Client: The target is D-3-phosphoglycerate dehydrogenase from Acetobacteraceae.

Target sequence: MATKTDILMIDPMPASFNEQLGSPFHLHQFTTLEALGPLSERIEGVTTGGGSGLPRAIMDALPNLKVISVNGVGYDRIDLDECRRRQIRLATAQGMLTEDVADMAMGLMLDTMRGITTSDRFVRAGRWGHETVPNSWTLKGRKLGIAGFGAIGKAVAKRAAAFDMTIAYFSSREQSDTPQYPFYPDLRVLAEWADVLVLCVSGGARSFHMIDREMLEALGPTGFLINVARGSVVDEAALLEALQTGAIRGAGLDVFEQEPRMDEAFWALDNVVLQAHRASSTLETRAAMGRLVFDNLAAFFQGKPLLTPVL

Starting minibinder: SAVLDWLLKRLRKAKDSPDPRADLRALYFEADRLYSEGKLSKAEMAKFAKAHIAVIDEEGLDDIDEDNDEANR

The predicted pose of the binder on its target:
Amino acid sequence: MATKTDILMIDPMPASFNEQLGSPFHLHQFTTLEALGPLSERIEGVTTGGGSGLPRAIMDALPNLKVISVNGVGYDRIDLDECRRRQIRLATAQGMLTEDVADMAMGLMLDTMRGITTSDRFVRAGRWGHETVPNSWTLKGRKLGIAGFGAIGKAVAKRAAAFDMTIAYFSSREQSDTPQYPFYPDLRVLAEWADVLVLCVSGGARSFHMIDREMLEALGPTGFLINVARGSVVDEAALLEALQTGAIRGAGLDVFEQEPRMDEAFWALDNVVLQAHRASSTLETRAAMGRLVFDNLAAFFQGKPLLTPVL
Amino acid sequence: SAVLDWLLKRLRKAKDSPDPRADLRALYFEADRLYSEGKLSKAEMAKFAKAHIAVIDEEGLDDIDEDNDEANR
């Protein structure tokens, strides 16, 4: 009779993911170190989130831990040196976000340029028939610059092509699989060309404040900025000033530098669409991530390669 | 600051690790989170970012940012 492997969940996860595999695991919800008791010796795997990670105090309490599976992409709160020293494997749920993030980028673009949210609020406030909504801006024929041309940037290009937009991109290197789109090795030149600049760059030192005041000036007073990457890609104070002064025409934002905190001056603006970091927050994407978390655990304990390894 | 000094010390360690790509990536996300939490100033984060780029360039790791699938979601 096979003994089920004991898994500690740092963040809650639906039992259905284990059930879909035929219930190979005993799932234990973490509460406190003290509550672990004898269970600490039995835990061989951990699930967690990128925000929670695995504090060393918990890791040290699990002498037989062999694998960590992250329901997310970040692992900055996991001690990689200790994992290597103890030969603990690490997997993330990378690669699950592409389609829904690209959908959000298009949604923000449509909303910002066509005034969907603003017009909905106008109608609900009873102003229709008493005031007028200004004409919006068409997408067809507009120049779309895509900053960052990995999986998400390419998914945005595919969608924008269906809107008959003119598409070009910036990335660290020219992409051989999309010869139909002009490559701009200089982001400033792309921004000067673009009517709409969509940010799909990876988080990293090269993308920190990549969109500063000068770049916003290059995009110009008829330009729109869409950010589905990271808040730190944009100098947020410079962006607020640009929106207030009309140095750019508008913006659609899913991410912010100090989320969930932001300058409340954004709330008074009619030329910005604000989302609460929800680009990947669909039932389907979260389900796919959860399945991958458990598929990585199953692969490890079956002696198979991790599907999405970090270590 | 003490936070910046700690990050820069970690940056030198990450450069010498057996897997510098993973370590440099994790360290950047840690710095970005600390910045988001208000524990690094704009100037400190810019200084860290510049130092981080210098290590990437010195180690020939230009493709560390080649895919945006790990955008914070």

Consultant: All structures and binding changes here are computed predictions, not measurements.

Client: What does D32N+D67Q do to the starting binder?

Consultant: Binder Asp32, on helix 2, forms a salt bridge with target Arg230 and a hydrogen bond with Ser232, while loop residue Asp67 only grazes target Ala151. The predicted effect is negative, so the start remains the baseline. Asn32 keeps little contact with either partner, and Gln67 has no lasting one. Losing the charge opposite Arg230 is the likely cost, though the mutations are not tested separately.

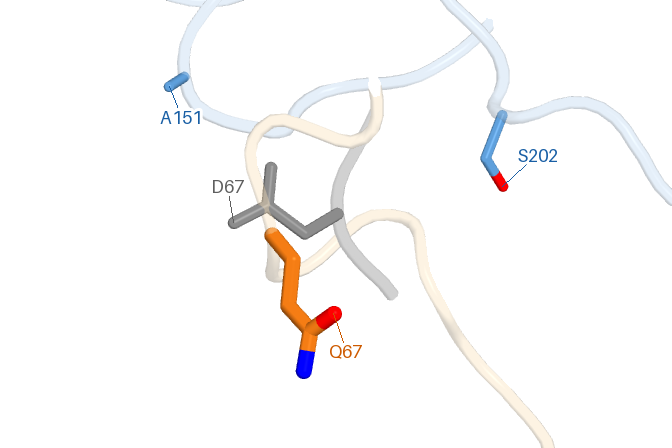
D67Q near target Ala151 and Ser202, with the old side chain gray, the new one orange and target residues blue. Only one of the repeated predictions is pictured each time, with dashes for its possible hydrogen bonds; the discussion ignores those that don't recur across predictions.

Client: How about E58A?

Consultant: Binder Glu58 sits on helix 3 without a stable target contact. Predicted affinity is essentially unchanged, and the mutation is not kept. Alanine finds no partner either, which suggests the position contributes little to the interface.

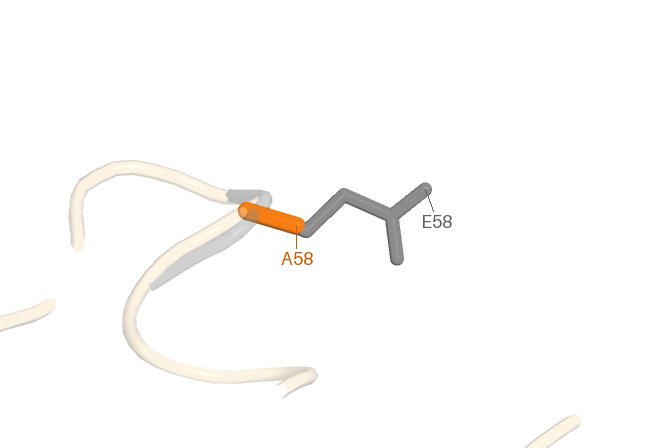
E58A, with no target residue near enough to draw.

Client: What happens with Y35R?

Consultant: Tyr35, on binder helix 2, rests against target Phe208 and Glu257 and hydrogen-bonds to His209 and Glu257. This design underperforms the baseline in silico. Arginine still meets Phe208 and forms a salt bridge and a backbone hydrogen bond with Glu257, but the His209 bond goes. So do the hydrogen bonds from binder Asp32 to target Ser232 and from binder Ser36 to Glu257. A new charge pair apparently cannot replace the ring and the network around it.

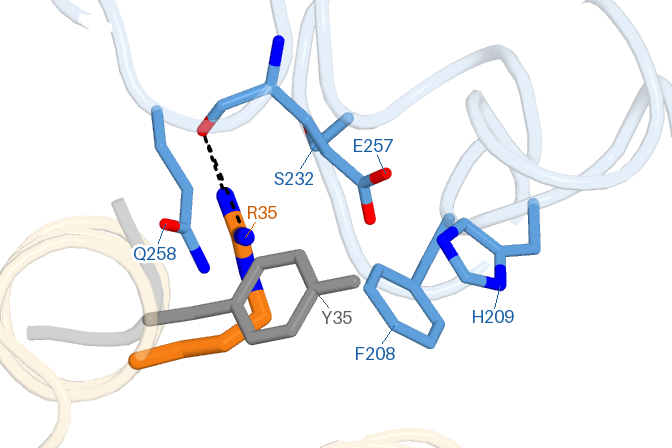
Y35R among target Phe208, His209, Ser232, Glu257 and Gln258.

Client: And F29M?

Consultant: Binder Phe29, also on helix 2, lies against target Asp76, Gly203 and Arg230. Predicted affinity rises, and this design becomes the baseline. Met29 settles against target Gly74 and Asp76. A flexible chain may suit this rather polar surface better than a rigid ring, although the contacts alone do not explain the gain.

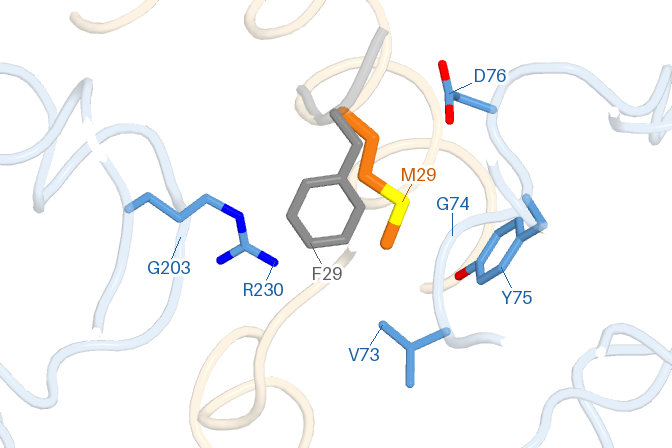
F29M with target Gly74, Tyr75, Asp76, Gly203 and Arg230.

Client: What about its neighbor, with Y28N?

Consultant: Binder Tyr28 covers the target's Gly203, Gly204 and Ala205 and hydrogen-bonds to the Gly204 backbone. The mutation is computed to be unfavorable and is dropped. Asparagine touches Gly204 and bonds to the Ala205 backbone, but covers less of the stretch. Elsewhere, binder Ala49 leaves target Phe208, and binder Glu70 trades target Gly95 for a salt bridge with Arg230. Glycines leave their backbone exposed, and a broad ring probably covers it better than a small amide.

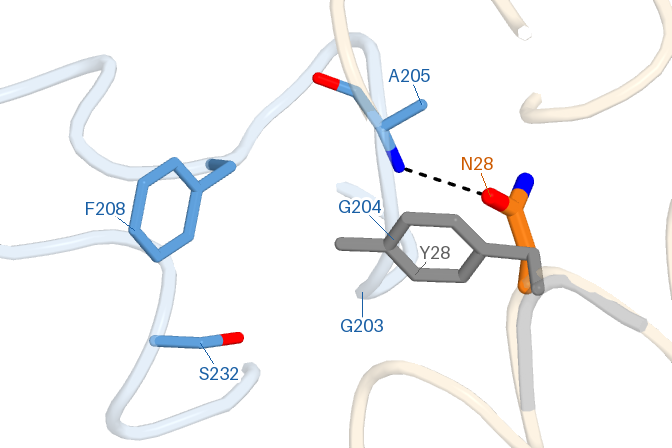
Y28N beside target Gly203, Gly204, Ala205 and Phe208.

Client: How does Y35T+R73N fare?

Consultant: In the baseline, binder Tyr35 contacts target Phe208, His209, Ser232 and Glu257, while the binder's terminal Arg73 only brushes target Val73, His277 and Arg286. Predicted affinity falls sharply, so neither mutation stays. Thr35 scarcely reaches target Gln258, and Asn73 makes only faint contacts. Binder Lys42 also shifts from target His209 and Asp235 to Glu257. Removing the tyrosine is a plausible cause, in line with Y35R, but the loss cannot be divided between the mutations.

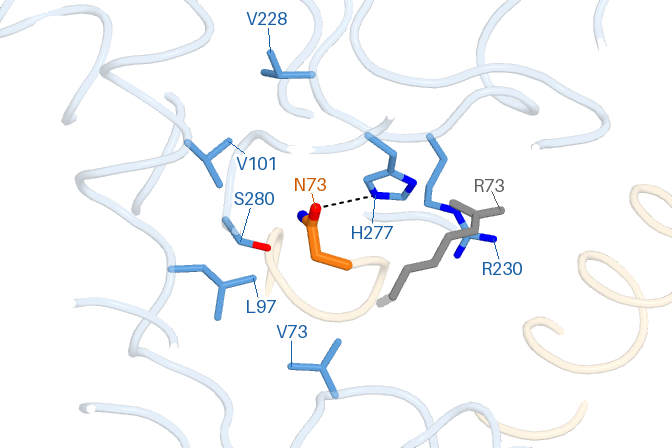
R73N near target Val73, Leu97, Val101, Val228, His277 and Ser280.

Client: What does D69E change?

Consultant: Asp69, in the binder's tail loop, touches target Gly150 and hydrogen-bonds to the Ala151 backbone. The computed effect is neutral, and the baseline keeps aspartate. Glutamate also bonds to the backbone of target Ile152, while binder Glu70 and Asn72 gain bonds to target Thr98 and Gly203, respectively. The extra contacts bring no evident benefit, perhaps because a longer side chain costs more to hold still.

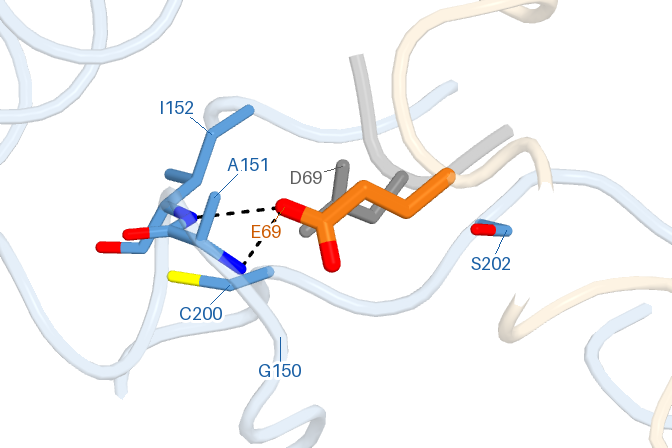
D69E beside target Gly150, Ala151 and Ile152.

Client: And A22L?

Consultant: Ala22, on binder helix 2, hydrogen-bonds through its backbone to target Tyr75. The mutation is expected to enhance affinity, and it joins F29M in the baseline. Leucine nestles among target Tyr75, Leu80, Val310 and Leu311. It probably buries a hydrophobic patch that alanine is too short to cover, outweighing the lost contacts of binder Met29 with target Gly74 and binder Glu66 with target Arg173.

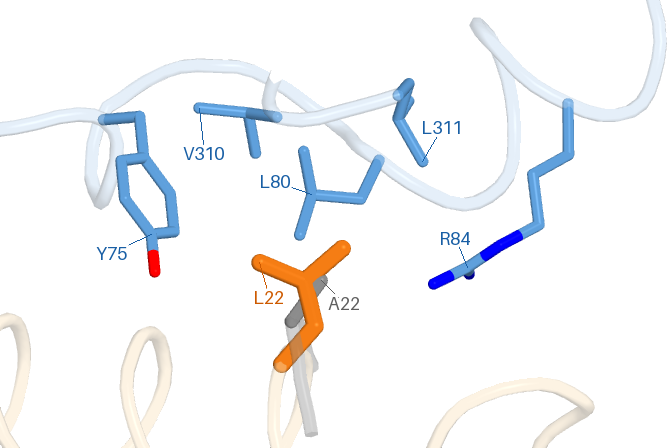
A22L with target Tyr75, Leu80, Val310 and Leu311.

Client: What comes of E37Q+R73Y?

Consultant: Glu37, on binder helix 2, forms a salt bridge with target Arg77, and binder Arg73 now leans on target His277. The pair outperforms the baseline in silico, so both are carried forward. Gln37 gives up the salt bridge. Tyr73 fits among target Leu97, Val101, Val228, His277, Ala279 and Ser280, hydrogen-bonding to Asp254 and the Val228 backbone. Binder Glu66 regains target Arg173, and binder Asp69 gains bonds to target Ala151 and Ser202. A ring with a hydroxyl seems suited to this partly nonpolar pocket and may steady the tail, but neither mutation is tested alone.

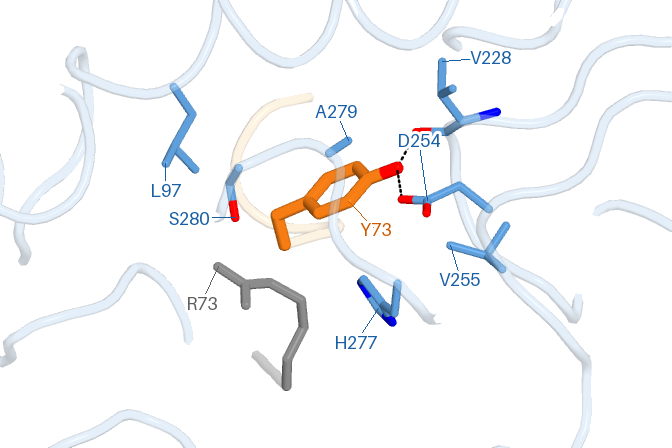
R73Y, with the old binder laid onto the new pose, among target Leu97, Val228, Asp254, His277, Ala279 and Ser280.

Client: How does Y28E compare?

Consultant: Binder Tyr28 still spans target Gly203 to Ala205, bonding to the Gly204 backbone. This change is expected to reduce affinity, so tyrosine stays. Like asparagine, glutamate touches Gly204 and bonds to the Ala205 backbone, and binder Ala49 again loses target Phe208. Despite some new contacts elsewhere, salt bridges from binder Asp57 to target Arg206 and binder Glu66 to target Arg173 break. Both replacements point to the value of the ring's coverage.

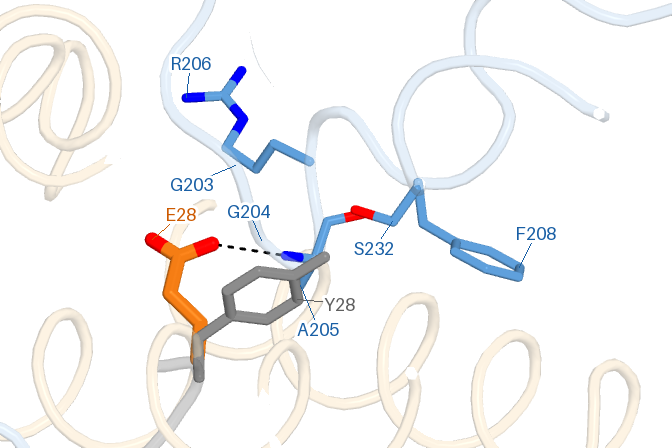
Y28E near target Gly203, Gly204, Ala205, Arg206 and Phe208.

Client: What is predicted for D32Y+E70K?

Consultant: Binder Asp32 pairs with target Arg230 and Ser232. In the tail, binder Glu70 hydrogen-bonds to the target backbone from Gly95 to Thr98 and to the Thr98 side chain. The predicted effect is strongly negative, and the baseline stands. Tyr32 reaches target Phe208, Ser232 and the Glu257 backbone but has no salt bridge, Lys70 merely skims target Val73, and the binder shifts position. Backbone NH groups suit a carboxylate, and lysine's side chain cannot accept their hydrogen bonds. Losing either acid, or both, could explain the result.

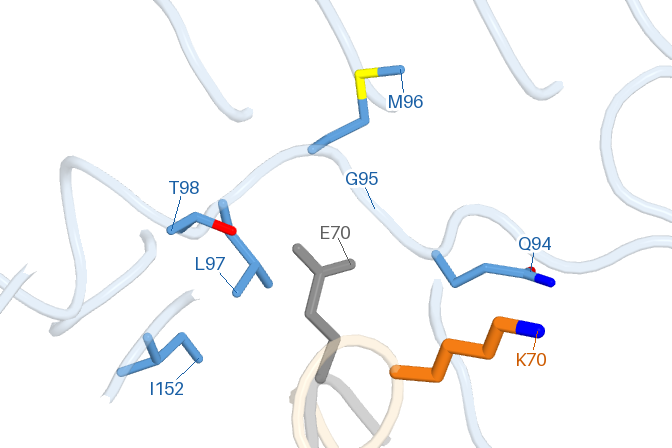
E70K beside target Gly95, Met96, Leu97 and Thr98.

Client: And R25V+D62W?

Consultant: Arg25, on binder helix 2, hardly contacts target Tyr75, whereas loop residue Asp62 forms a salt bridge with target Arg206. The combination is computed to be unfavorable and is set aside. Val25 stays marginal, and Trp62 only grazes target Ser172, Arg173 and Arg206, while some tail contacts rearrange. The missing salt bridge is a reasonable suspect, though R25V may contribute.

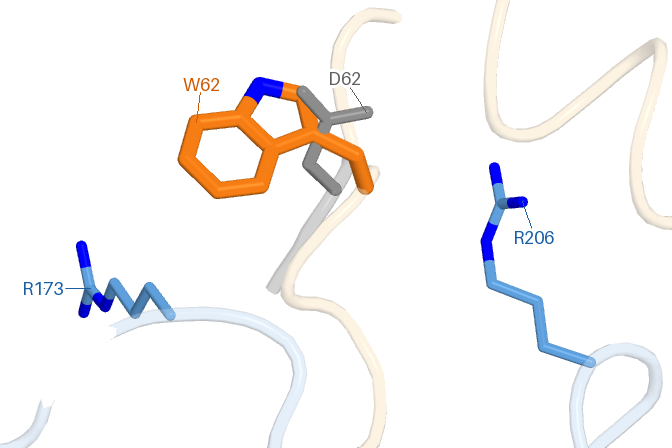
D62W near target Arg173 and Arg206.

Client: What does D69E do on the current baseline?

Consultant: Binder Asp69 now bonds to the backbone of target Ala151 and Ile152, and through its own backbone to Ser202. Predicted affinity again holds about level, so aspartate remains. Glutamate preserves those bonds and adds contact with target Gly150, suggesting that either acid serves.

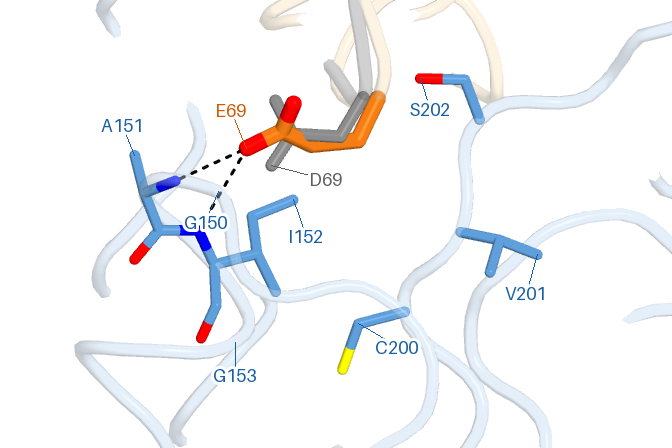
D69E with target Gly150, Ala151, Ile152 and Ser202.

Client: What about I53R?

Consultant: Ile53, on binder helix 3, sits against target Ala205 and Arg206. The design underperforms in silico and is not adopted. Arginine bonds to the Ala205 backbone and still touches Arg206, but it likely pays for losing nonpolar contact with Ala205 and bringing positive charges together.

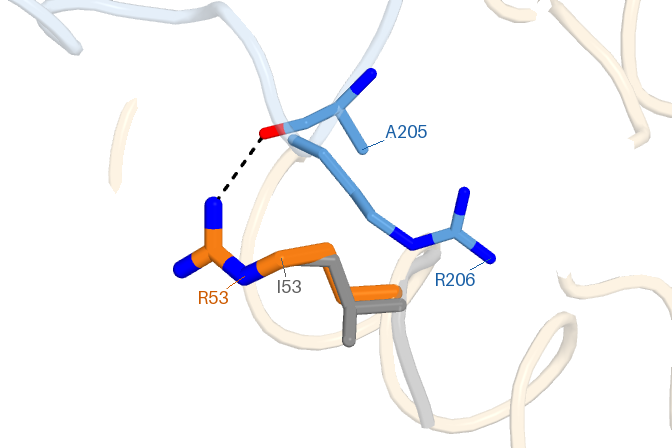
I53R beside target Ala205 and Arg206.

Client: Which design is best overall?

Consultant: The one carrying A22L+F29M+E37Q+R73Y, which far outperforms the start in silico and has a confidently predicted interface.

Final sequence: SAVLDWLLKRLRKAKDSPDPRLDLRALYMEADRLYSQGKLSKAEMAKFAKAHIAVIDEEGLDDIDEDNDEANY

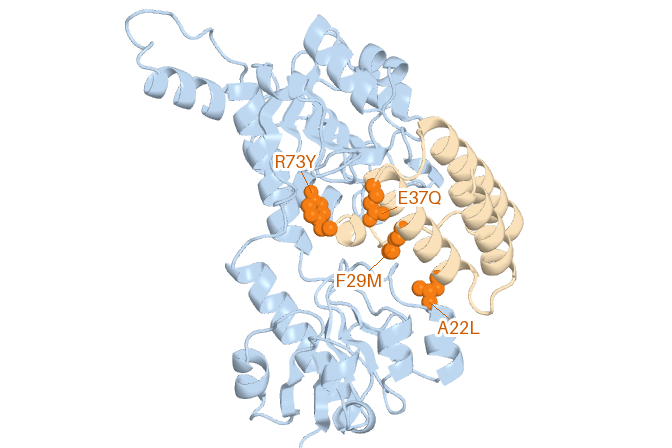
The final complex, with the target pale blue, the binder pale orange and side chains that differ from the start as orange spheres.

Client: What does this target want from a binder?

Consultant: On binder helix 2, the predictions favor leucine at 22 for the hydrophobic patch around target Tyr75, methionine over phenylalanine at 29, and tyrosines at 28 and 35 for the target's Gly203 stretch and Phe208 region. On helix 3, they prefer isoleucine to arginine at 53. Either acid suits binder position 69.

With less certainty, because the mutations come in pairs, they favor tyrosine at binder position 73 for the pocket by target Val228 and Asp254, and acids at 32, 62 and 70, facing target Arg230, Arg206 and the Gly95 to Thr98 backbone, respectively. They argue against removing those acids, placing positive charge beside target Arg206, or trading the rings at 28 and 35 for small polar or charged side chains, even when new hydrogen bonds appear.